# Side-chain substitutions in an antibody against a TrpR-like protein

The target was a TrpR-like protein of the YerC/YecD family from Ruminococcus.

Target sequence: MKKERQNADQEALFEAILTLRSPEECYAFFKDLCTYQELNAMAQRLQVAKMLHSGHVFHEIVEETGASTATISRVNRAIKDGCDGYQIIFDRTESPEPPKE

The starting antibody Fv was modelled against the target's C-terminal helix, the loops flanking it, and a neighbouring patch from the middle of the chain.

Starting Fv: VH: EVQLQESGPSLVKPSQTLSLTCSVTGDSISRYGWSWIRKFPGNKLEYMGYINLGGIPYYHPSLKSRISITRDTSKNQHYLQLSSVTTEDTATYYCANRQGYYWGEGTLVTVSA VL: DIVLTQSPATLSVTPGDSVSLSCRASQSVIVELHWYQQKSHESPRLLIKYINERASGIPSRFSGSGSGTDFTLSINSVETEDFGMYFCQQRHKHVYTFGGGTKLEIK

Structure prediction before any mutation:
């Protein structure tokens, strides 16, 4: 299937993100790109996803993150039925491969 | 180093529940996701499902009505239960961590009257 | 779920030959395409993770490539210890599946 023309702009954004080499560069870019509220919402969704992945119940996640139950439900559906994006991150931050023999 | 050992019956009758245990040494099971895989006669592998590090199970859709994967972190063990078995469930059963770095030796389970 | 089709089913070679094993997915795979080896009477062994990343301790003669629906495991100069079964594996929406396998055997 051909990509739509709007996908070219998204791909350019993804390529720009992939050039960032440190948390400091990420902060600078996302602070310029996003409002404070947008950046905080994204950070909150990631924390919600981490807690869901670790087996926490909604009540605990509300208490820890301040996220609404609607937000938690949306993140939970993305983990279960989405594009596996959260799982890519979890796989790369979870227990490392054992060292060579 | 992490080591895995399957245990359970080698012979199960049709319609019964197959129950297997994976005992893990060398690290806490709460640090990993844990999988069950089986190898059929004829060298075909089937990934049955896994339980993630948070205790959330995920199953192959063809088995969803009959499978349960659970864990007991205090015993450092995880478990497979497969209900209503038939002779088609005869296979060598393996436990592994979800990422595939650590594997048990496998245990042959025969389903026969 | 995603069906993985491996070809050929059997590949007969002489040690020293270089070979390519194919894995075709029924729909696009983003990153979670892995390769396993299983020799007779052994547990599966992870060879390649995430399409092209060799697992720890895997010799450099093994390499993976591909994208989308078409993936390849390459073995440069097959050694006698390489004979056995090779499986591709993918994950989509928390469901892992294996391909049907390719048997690599001595000619």
């Amino acid at each position: 299937m051909k990509k739509e023309r709007q996908n070219a702009d998204q791909e350019a954004l993804f390529e720009a993100i992939l050039t960032l080499r440190s948390p400091e560069e990420c902060y600078a870019f996302f602070k310029d790109l996003c409002t404070y509220q947008e950046l905080n919402a994204m950070a909150q969704r990631l924390q919600v996803a981490k807690m869901l992945h670790s087996g926490h119940v909604f009540h605990e996640i509300v208490e820890e993150t301040g996220a609404s139950t609607a937000t938690i439900s949306r993140v939970n559906r993305a983990i279960k039925d989405g594009c596996d994006g959260y799982q890519i991150i979890f796989d790369r931050t979870e227990s490392p491969e054992p060292p060579k023999e | 180093e992490v080591q895995l050992q399957e245990s359970g019956p080698s012979l199960v009758k049709p319609s019964q529940t197959l129950s297997l245990t994976c005992s893990v040494t060398g690290d806490s099971i709460s640090r990993y996701g844990w999988s069950w895989i089986r190898k059929f006669p004829g060298n075909k592998l089937e990934y049955m499902g896994y339980i993630n590090l948070g205790g959330i199970p995920y199953y192959h859709p063809s088995l969803k009505s009959r499978i349960s994967i659970t864990r007991d972190t205090s015993k450092n063990q995880h478990y497979l239960q497969l209900s209503s078995v038939t002779t088609e469930d005869t296979a060598t059963y393996y436990c592994a961590n979800r990422q595939g770095y650590y594997w048990g030796e496998g245990t042959l389970v025969t389903v026969s009257a | 779920d995603i069906v993985l089709t491996q070809s050929p089913a059997t590949l007969s070679v002489t040690p020293g030959d270089s070979v390519s094993l194919s894995c075709r997915a029924s729909q696009s795979v983003i990153v979670e395409l892995h390769w396993y080896q299983q020799k007779s009477h052994e547990s599966p062994r992870l060879l390649i993770k995430y399409i092209n990343e060799r697992a720890s301790g895997i010799p450099s003669r093994f390499s993976g490539s591909g994208s989308g629906t078409d993936f390849t495991l390459s073995i440069n100069s097959v050694e006698t210890e390489d004979f056995g079964m090779y499986f591709c594996q993918q994950r989509h929406k928390h469901v892992y599946t294996f391909g049907g396998g390719t048997k690599l055997e001595i000619k």

All structures and effects described here came from computer prediction, and none was confirmed by experiment. Residues are numbered sequentially along each chain. Each mutant was built on, and compared with, the current lead, initially the starting Fv.

## Isoleucine in place of heavy-chain Arg98

With isoleucine in place of heavy-chain Arg98, predicted affinity roughly matched that of the current lead. Arginine had formed salt bridges with target Asp91 and Glu94, whereas isoleucine only grazed Asp91. Either those bridges contributed little, or new packing of light-chain Tyr50 against target Arg92 compensated. Arginine was kept.

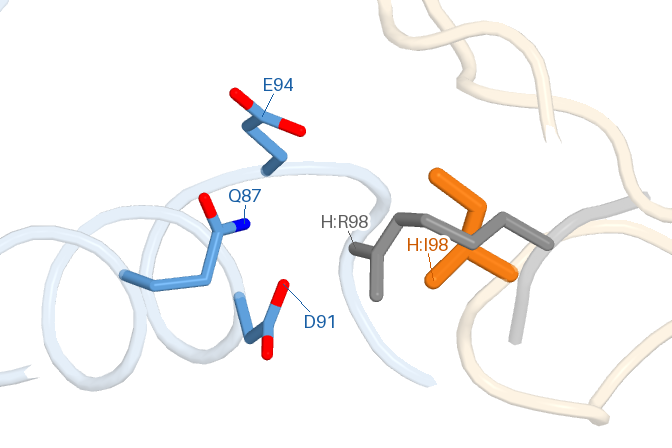
Isoleucine (orange, new) in place of heavy-chain Arg98 (gray, old), with target Gln87, Asp91 and Glu94 (blue). Only one of the repeated predictions is pictured each time, with dashes for its possible hydrogen bonds; the text follows the consensus of the predictions, so the two can differ.

## Asparagine in place of heavy-chain Tyr101, threonine in place of light-chain Ser56

This pair lowered the predicted affinity and was dropped. Tyr101 had lain against target Glu97 and Pro98, while Ser56 hydrogen-bonded to Glu97 and the Lys100 backbone. The mutant could not be placed reliably. Losing an aromatic ring beside a proline may have mattered, but neither substitution was tested alone.

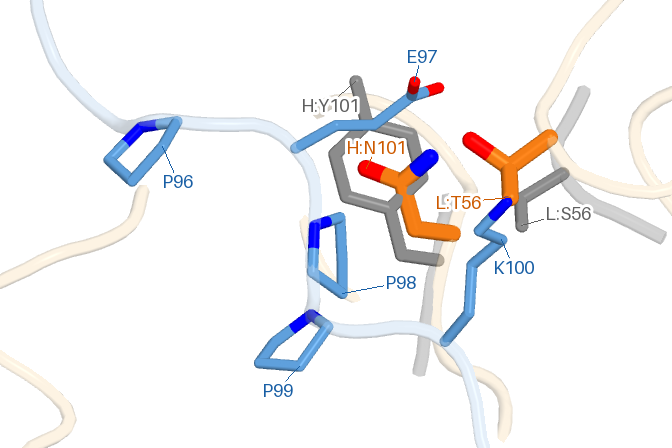
Heavy-chain Asn101 and light-chain Thr56, with target Pro96 through Lys100.

## Phenylalanine in place of heavy-chain Leu53, lysine in place of light-chain Arg91

Together, these substitutions were predicted to hinder binding, and neither was kept. Leu53 had rested on target His53 and Glu94. Arg91 had packed against target Gln87 and paired with Asp91. Lysine retains the charge but has fewer hydrogen-bond donors, and phenylalanine adds bulk. With the mutant's position uncertain, the cause remained open.

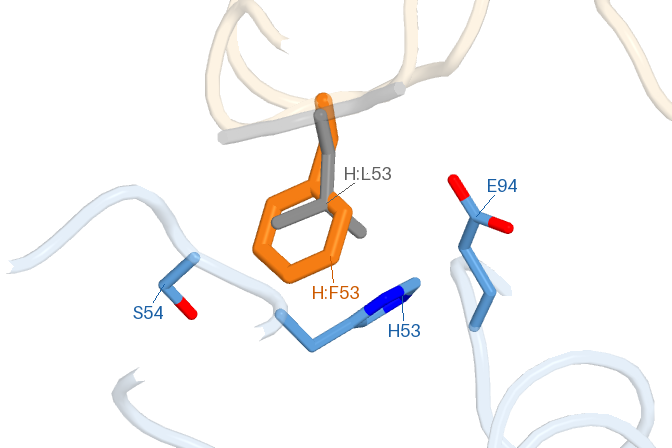
Phenylalanine in place of heavy-chain Leu53, with target His53, Ser54 and Glu94.

## Proline in place of heavy-chain Tyr32, phenylalanine in place of heavy-chain Tyr102

Predicted affinity for this mutant went down, so both tyrosines stayed. Tyr32 had packed against target Ser95, and Tyr102 against Pro98. No dependable complex emerged. Proline removes the aromatic ring and constrains the backbone, making it the likelier disruption, though the pairing could not establish that.

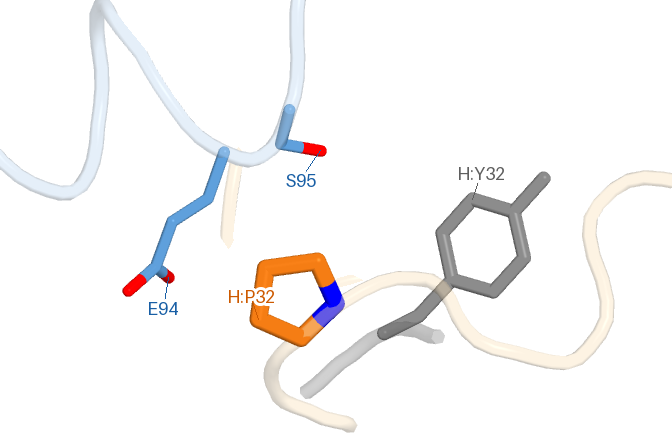
Proline in place of heavy-chain Tyr32, with target Glu94 and Ser95.

## Tyrosine in place of heavy-chain Leu53, leucine in place of heavy-chain Ile56

With these substitutions, the complex was expected to be much less stable, and they were discarded. Leu53 had contacted target His53 and Glu94, while Ile56 only brushed Leu52, His53 and Gly55. The binding geometry was unresolved. An aromatic ring at heavy-chain position 53 may fit poorly, although both aromatic replacements had come with another substitution.

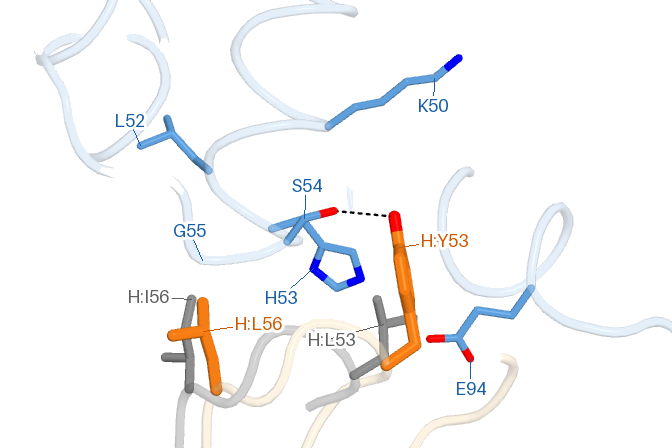
Heavy-chain Tyr53 and Leu56, with target Lys50, Leu52 through Gly55, and Glu94.

## Isoleucine in place of heavy-chain Gln99

Introduced into the current lead, this substitution loosened predicted binding and was not retained. Glutamine had made only slight contact with target Asp91 and Ser95, and the mutant had no trustworthy placement. Such marginal contacts did not explain the loss, though a branched hydrophobic residue might suit these polar neighbours poorly.

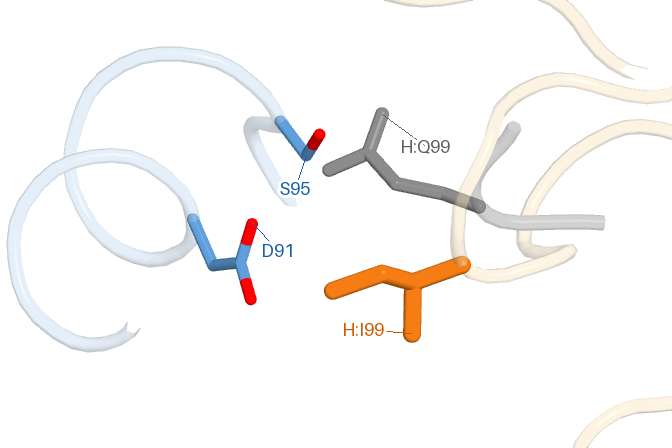
Isoleucine in place of heavy-chain Gln99, with target Asp91 and Ser95.

## Alanine in place of heavy-chain Gly54

The alanine mutant had decreased predicted affinity, so glycine remained. Gly54 had skimmed target His53, Ser54 and Gly55, and the mutant could not be modelled confidently against the target. The loop may need glycine's backbone freedom or lack room for a methyl group.

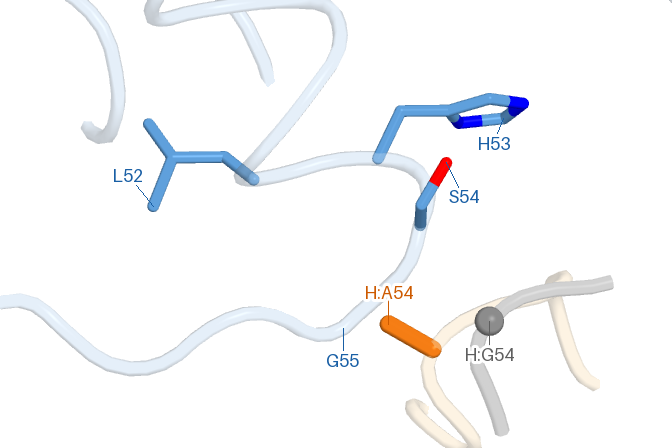
Alanine in place of heavy-chain Gly54, with target Leu52 through Gly55.

## Asparagine in place of light-chain Glu32, phenylalanine in place of light-chain Tyr50

This pair raised the predicted affinity, and the mutant became the current lead. Glu32 had held a negative charge near the likewise negative target Asp91. Neutral asparagine instead packed against and hydrogen-bonded to target Asp84. Phe50 settled against target Ile88 and Asp91, where tyrosine had hardly reached Asp91.

Elsewhere, light-chain Glu53 gained a salt bridge with target Arg92, and light-chain His92 bonded to Asp84. The heavy chain lost its Asn52 hydrogen bond to target His53 and the contacts of Leu53 and Arg98 with Glu94. Relief of charge repulsion was a plausible reason for the gain, but this mutant could not separate the substitutions.

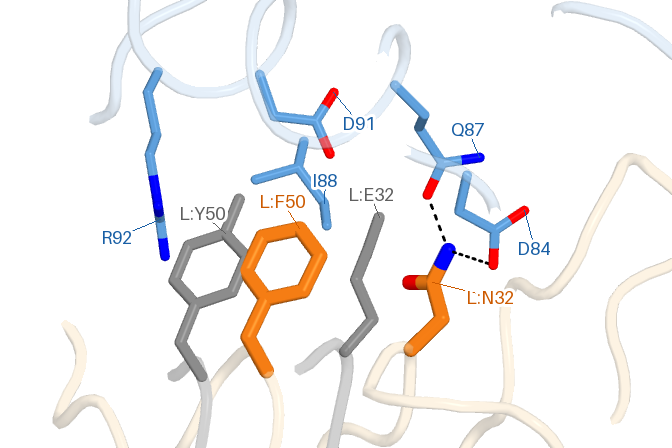
Light-chain Asn32 and Phe50, with target Asp84, Gln87, Ile88, Asp91 and Arg92.

## Phenylalanine in place of light-chain Ile30, glutamine in place of light-chain Lys93

These substitutions were predicted to help binding, and both were carried forward. Phenylalanine packed against target Cys83, as isoleucine had. Glutamine gave up lysine's salt bridge with target Asp81 but hydrogen-bonded to the backbone of Asp81 and Gly82. Packing on Asp81 and a backbone bond to Asp84 persisted. The larger hydrophobic surface, the amide's fit to the target loop, or both could have been responsible.

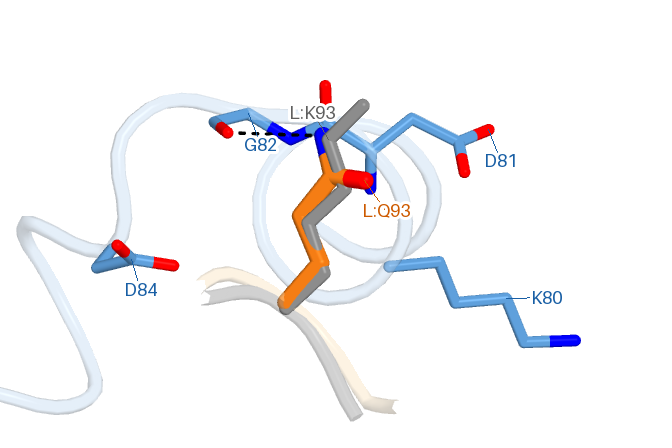
Glutamine in place of light-chain Lys93, with target Lys80, Asp81, Gly82 and Asp84.

## Histidine in place of heavy-chain Leu53

Predicted affinity fell for this mutant, and leucine stayed. Leucine had simply packed against target His53. Histidine kept that contact and added hydrogen bonds to target Ser54 and Glu94, while heavy-chain Asn52 and Arg98 regained their lost bonds. However, heavy-chain Arg31 and Gln99 lost hydrogen bonds to target Ser95, and light-chain Ser56 stopped packing against Lys100. The local gains apparently did not repay a looser hold on the target's tail.

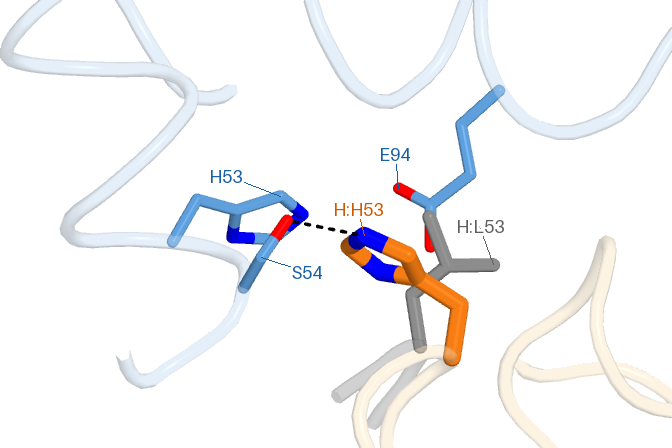
Histidine in place of heavy-chain Leu53, with the old binder overlaid on the new pose beside target His53, Ser54 and Glu94.

## Glutamate in place of heavy-chain Tyr32, aspartate in place of light-chain Ser56

The complex carrying this pair was expected to be far less stable, and the mutant was set aside. Tyr32 had rested on target Ser95, and Ser56 had engaged Glu97 and Lys100. No reliable arrangement was found. Both substitutions added negative charge near a stretch containing target Glu94 and Glu97, so repulsion was a reasonable suspect.

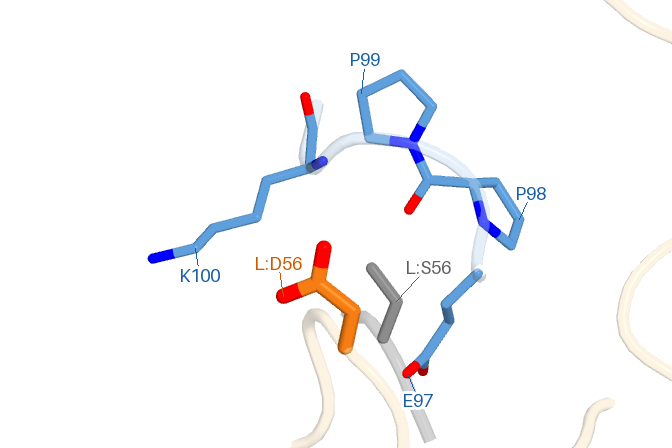
Aspartate in place of light-chain Ser56, with target Glu97 through Lys100.

## Tyrosine in place of light-chain Phe50

Restoring tyrosine tightened predicted binding, and this mutant became the current lead. The ring still packed against target Ile88 and Asp91, and its hydroxyl could now hydrogen-bond to Asp91. That bond apparently outweighed the loss of light-chain Arg91's salt bridge to the same aspartate. The result also suggested that Asn32 had driven the earlier gain shared with Phe50.

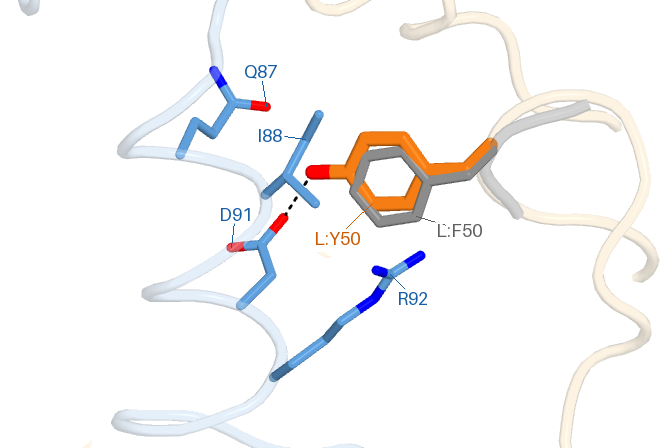
Tyrosine in place of light-chain Phe50, with target Gln87, Ile88, Asp91 and Arg92.

## Alanine in place of heavy-chain Gln99, valine in place of light-chain Tyr50

Predicted affinity decreased sharply with this pair, which was dropped. Alanine lost glutamine's hydrogen bond to the target Ser95 backbone. Valine lost tyrosine's contacts with target Ile88 and Asp91 and only grazed Arg92. Heavy-chain Arg31 and Tyr32 also released Ser95, and light-chain Asn32 lost a bond to target Gln87. Both side chains were probably too short, though their separate costs were unknown.

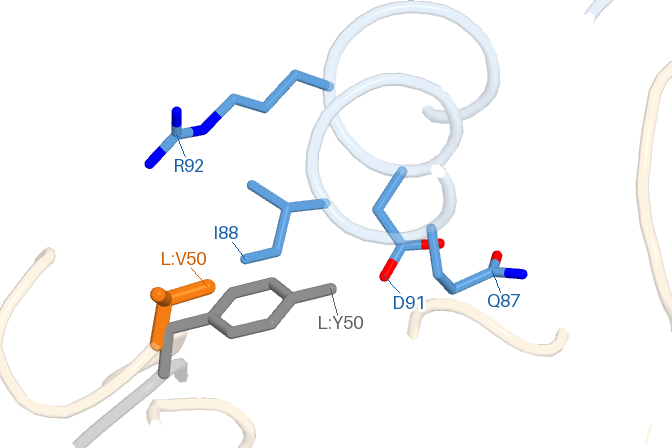
Valine in place of light-chain Tyr50, with target Gln87, Ile88, Asp91 and Arg92.

## Asparagine in place of light-chain Ser56

This substitution left the predicted affinity about level, and serine was kept. Asparagine preserved the backbone bond to target Glu97 and the packing on Glu97 and Lys100, but bonded to the backbone of Pro98 instead of Lys100. A new bond from heavy-chain Gln99 to target Asp91 may have been offset by light-chain Glu53 approaching the like-charged Glu97.

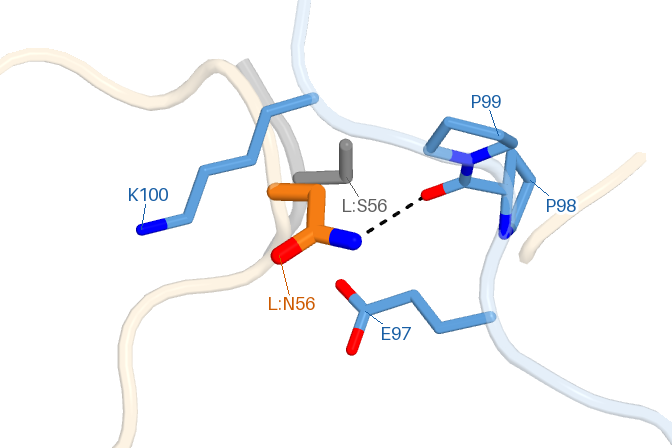
Asparagine in place of light-chain Ser56, with target Glu97 through Lys100.

## Phenylalanine in place of heavy-chain Tyr32 and of light-chain Asn32

This pair was predicted to hinder binding severely and was discarded. Heavy-chain Phe32 still packed against target Ser95. Light-chain Phe32 packed against target Asp84, Gln87 and Ile88 but lost asparagine's hydrogen bonds to Asp84 and Gln87. The heavy chain gained contacts with Glu94 while losing its hydrogen bonds to Ser95, and light-chain Phe30 left Cys83. Covering polar groups with a nonpolar ring may have been costly, but neither substitution was isolated.

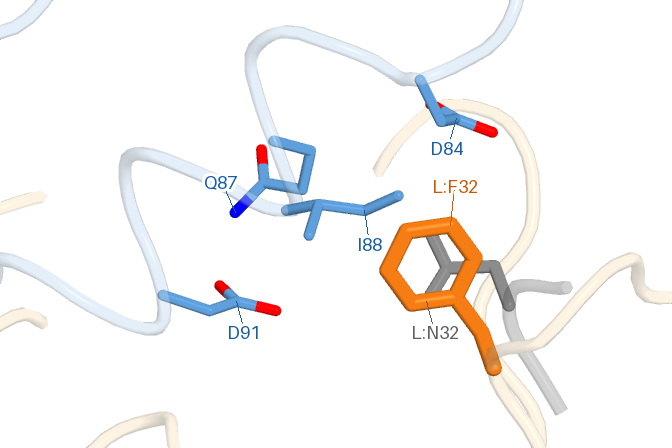
Phenylalanine in place of light-chain Asn32, with target Asp84, Gln87, Ile88 and Asp91.

## The final design

The best design carried light-chain Phe30, Asn32 and Gln93, with Tyr50 restored and the heavy chain unchanged. Its interface was modelled with confidence, and its predicted binding was far stronger than that of the starting Fv.

Final Fv: VH: EVQLQESGPSLVKPSQTLSLTCSVTGDSISRYGWSWIRKFPGNKLEYMGYINLGGIPYYHPSLKSRISITRDTSKNQHYLQLSSVTTEDTATYYCANRQGYYWGEGTLVTVSA VL: DIVLTQSPATLSVTPGDSVSLSCRASQSVFVNLHWYQQKSHESPRLLIKYINERASGIPSRFSGSGSGTDFTLSINSVETEDFGMYFCQQRHQHVYTFGGGTKLEIK

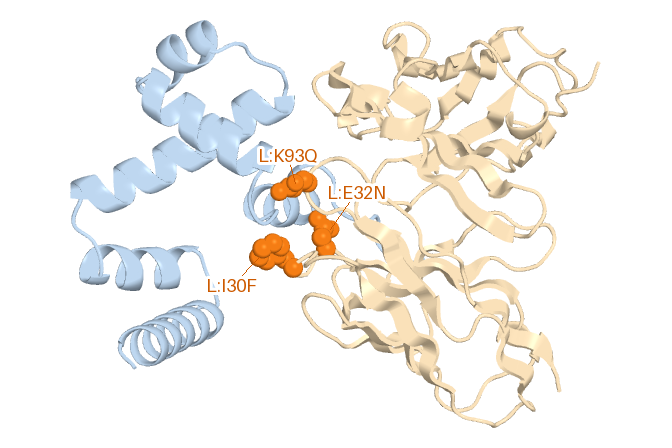
The final complex, with the target pale blue, the Fv pale orange, and side chains that differ from the start as orange spheres.

## What the predictions favor

The predictions favor a light chain that meets target Asp81 through Arg92 with well-placed hydrogen bonds and packing. Light-chain position 32 suits a neutral amide facing Asp84 and Gln87, and position 50 suits tyrosine, with its ring on Ile88 and its hydroxyl toward Asp91. Light-chain Phe30 against Cys83 and Gln93 along the target loop's backbone are favored as a pair.

The target's tail appears best held by heavy-chain Arg31, Tyr32 and Gln99 at Ser95, heavy-chain Tyr101 and Tyr102 at Pro98, and neutral serine or asparagine at light-chain position 56. Beside target His53, the predictions prefer heavy-chain Leu53 and Gly54.

They argue against acidic side chains near target Asp91 or Glu97, rings at heavy-chain position 53, and trading the Ser95 hydrogen bonds for contacts with Glu94. Several of these warnings rest on paired substitutions and remain tentative.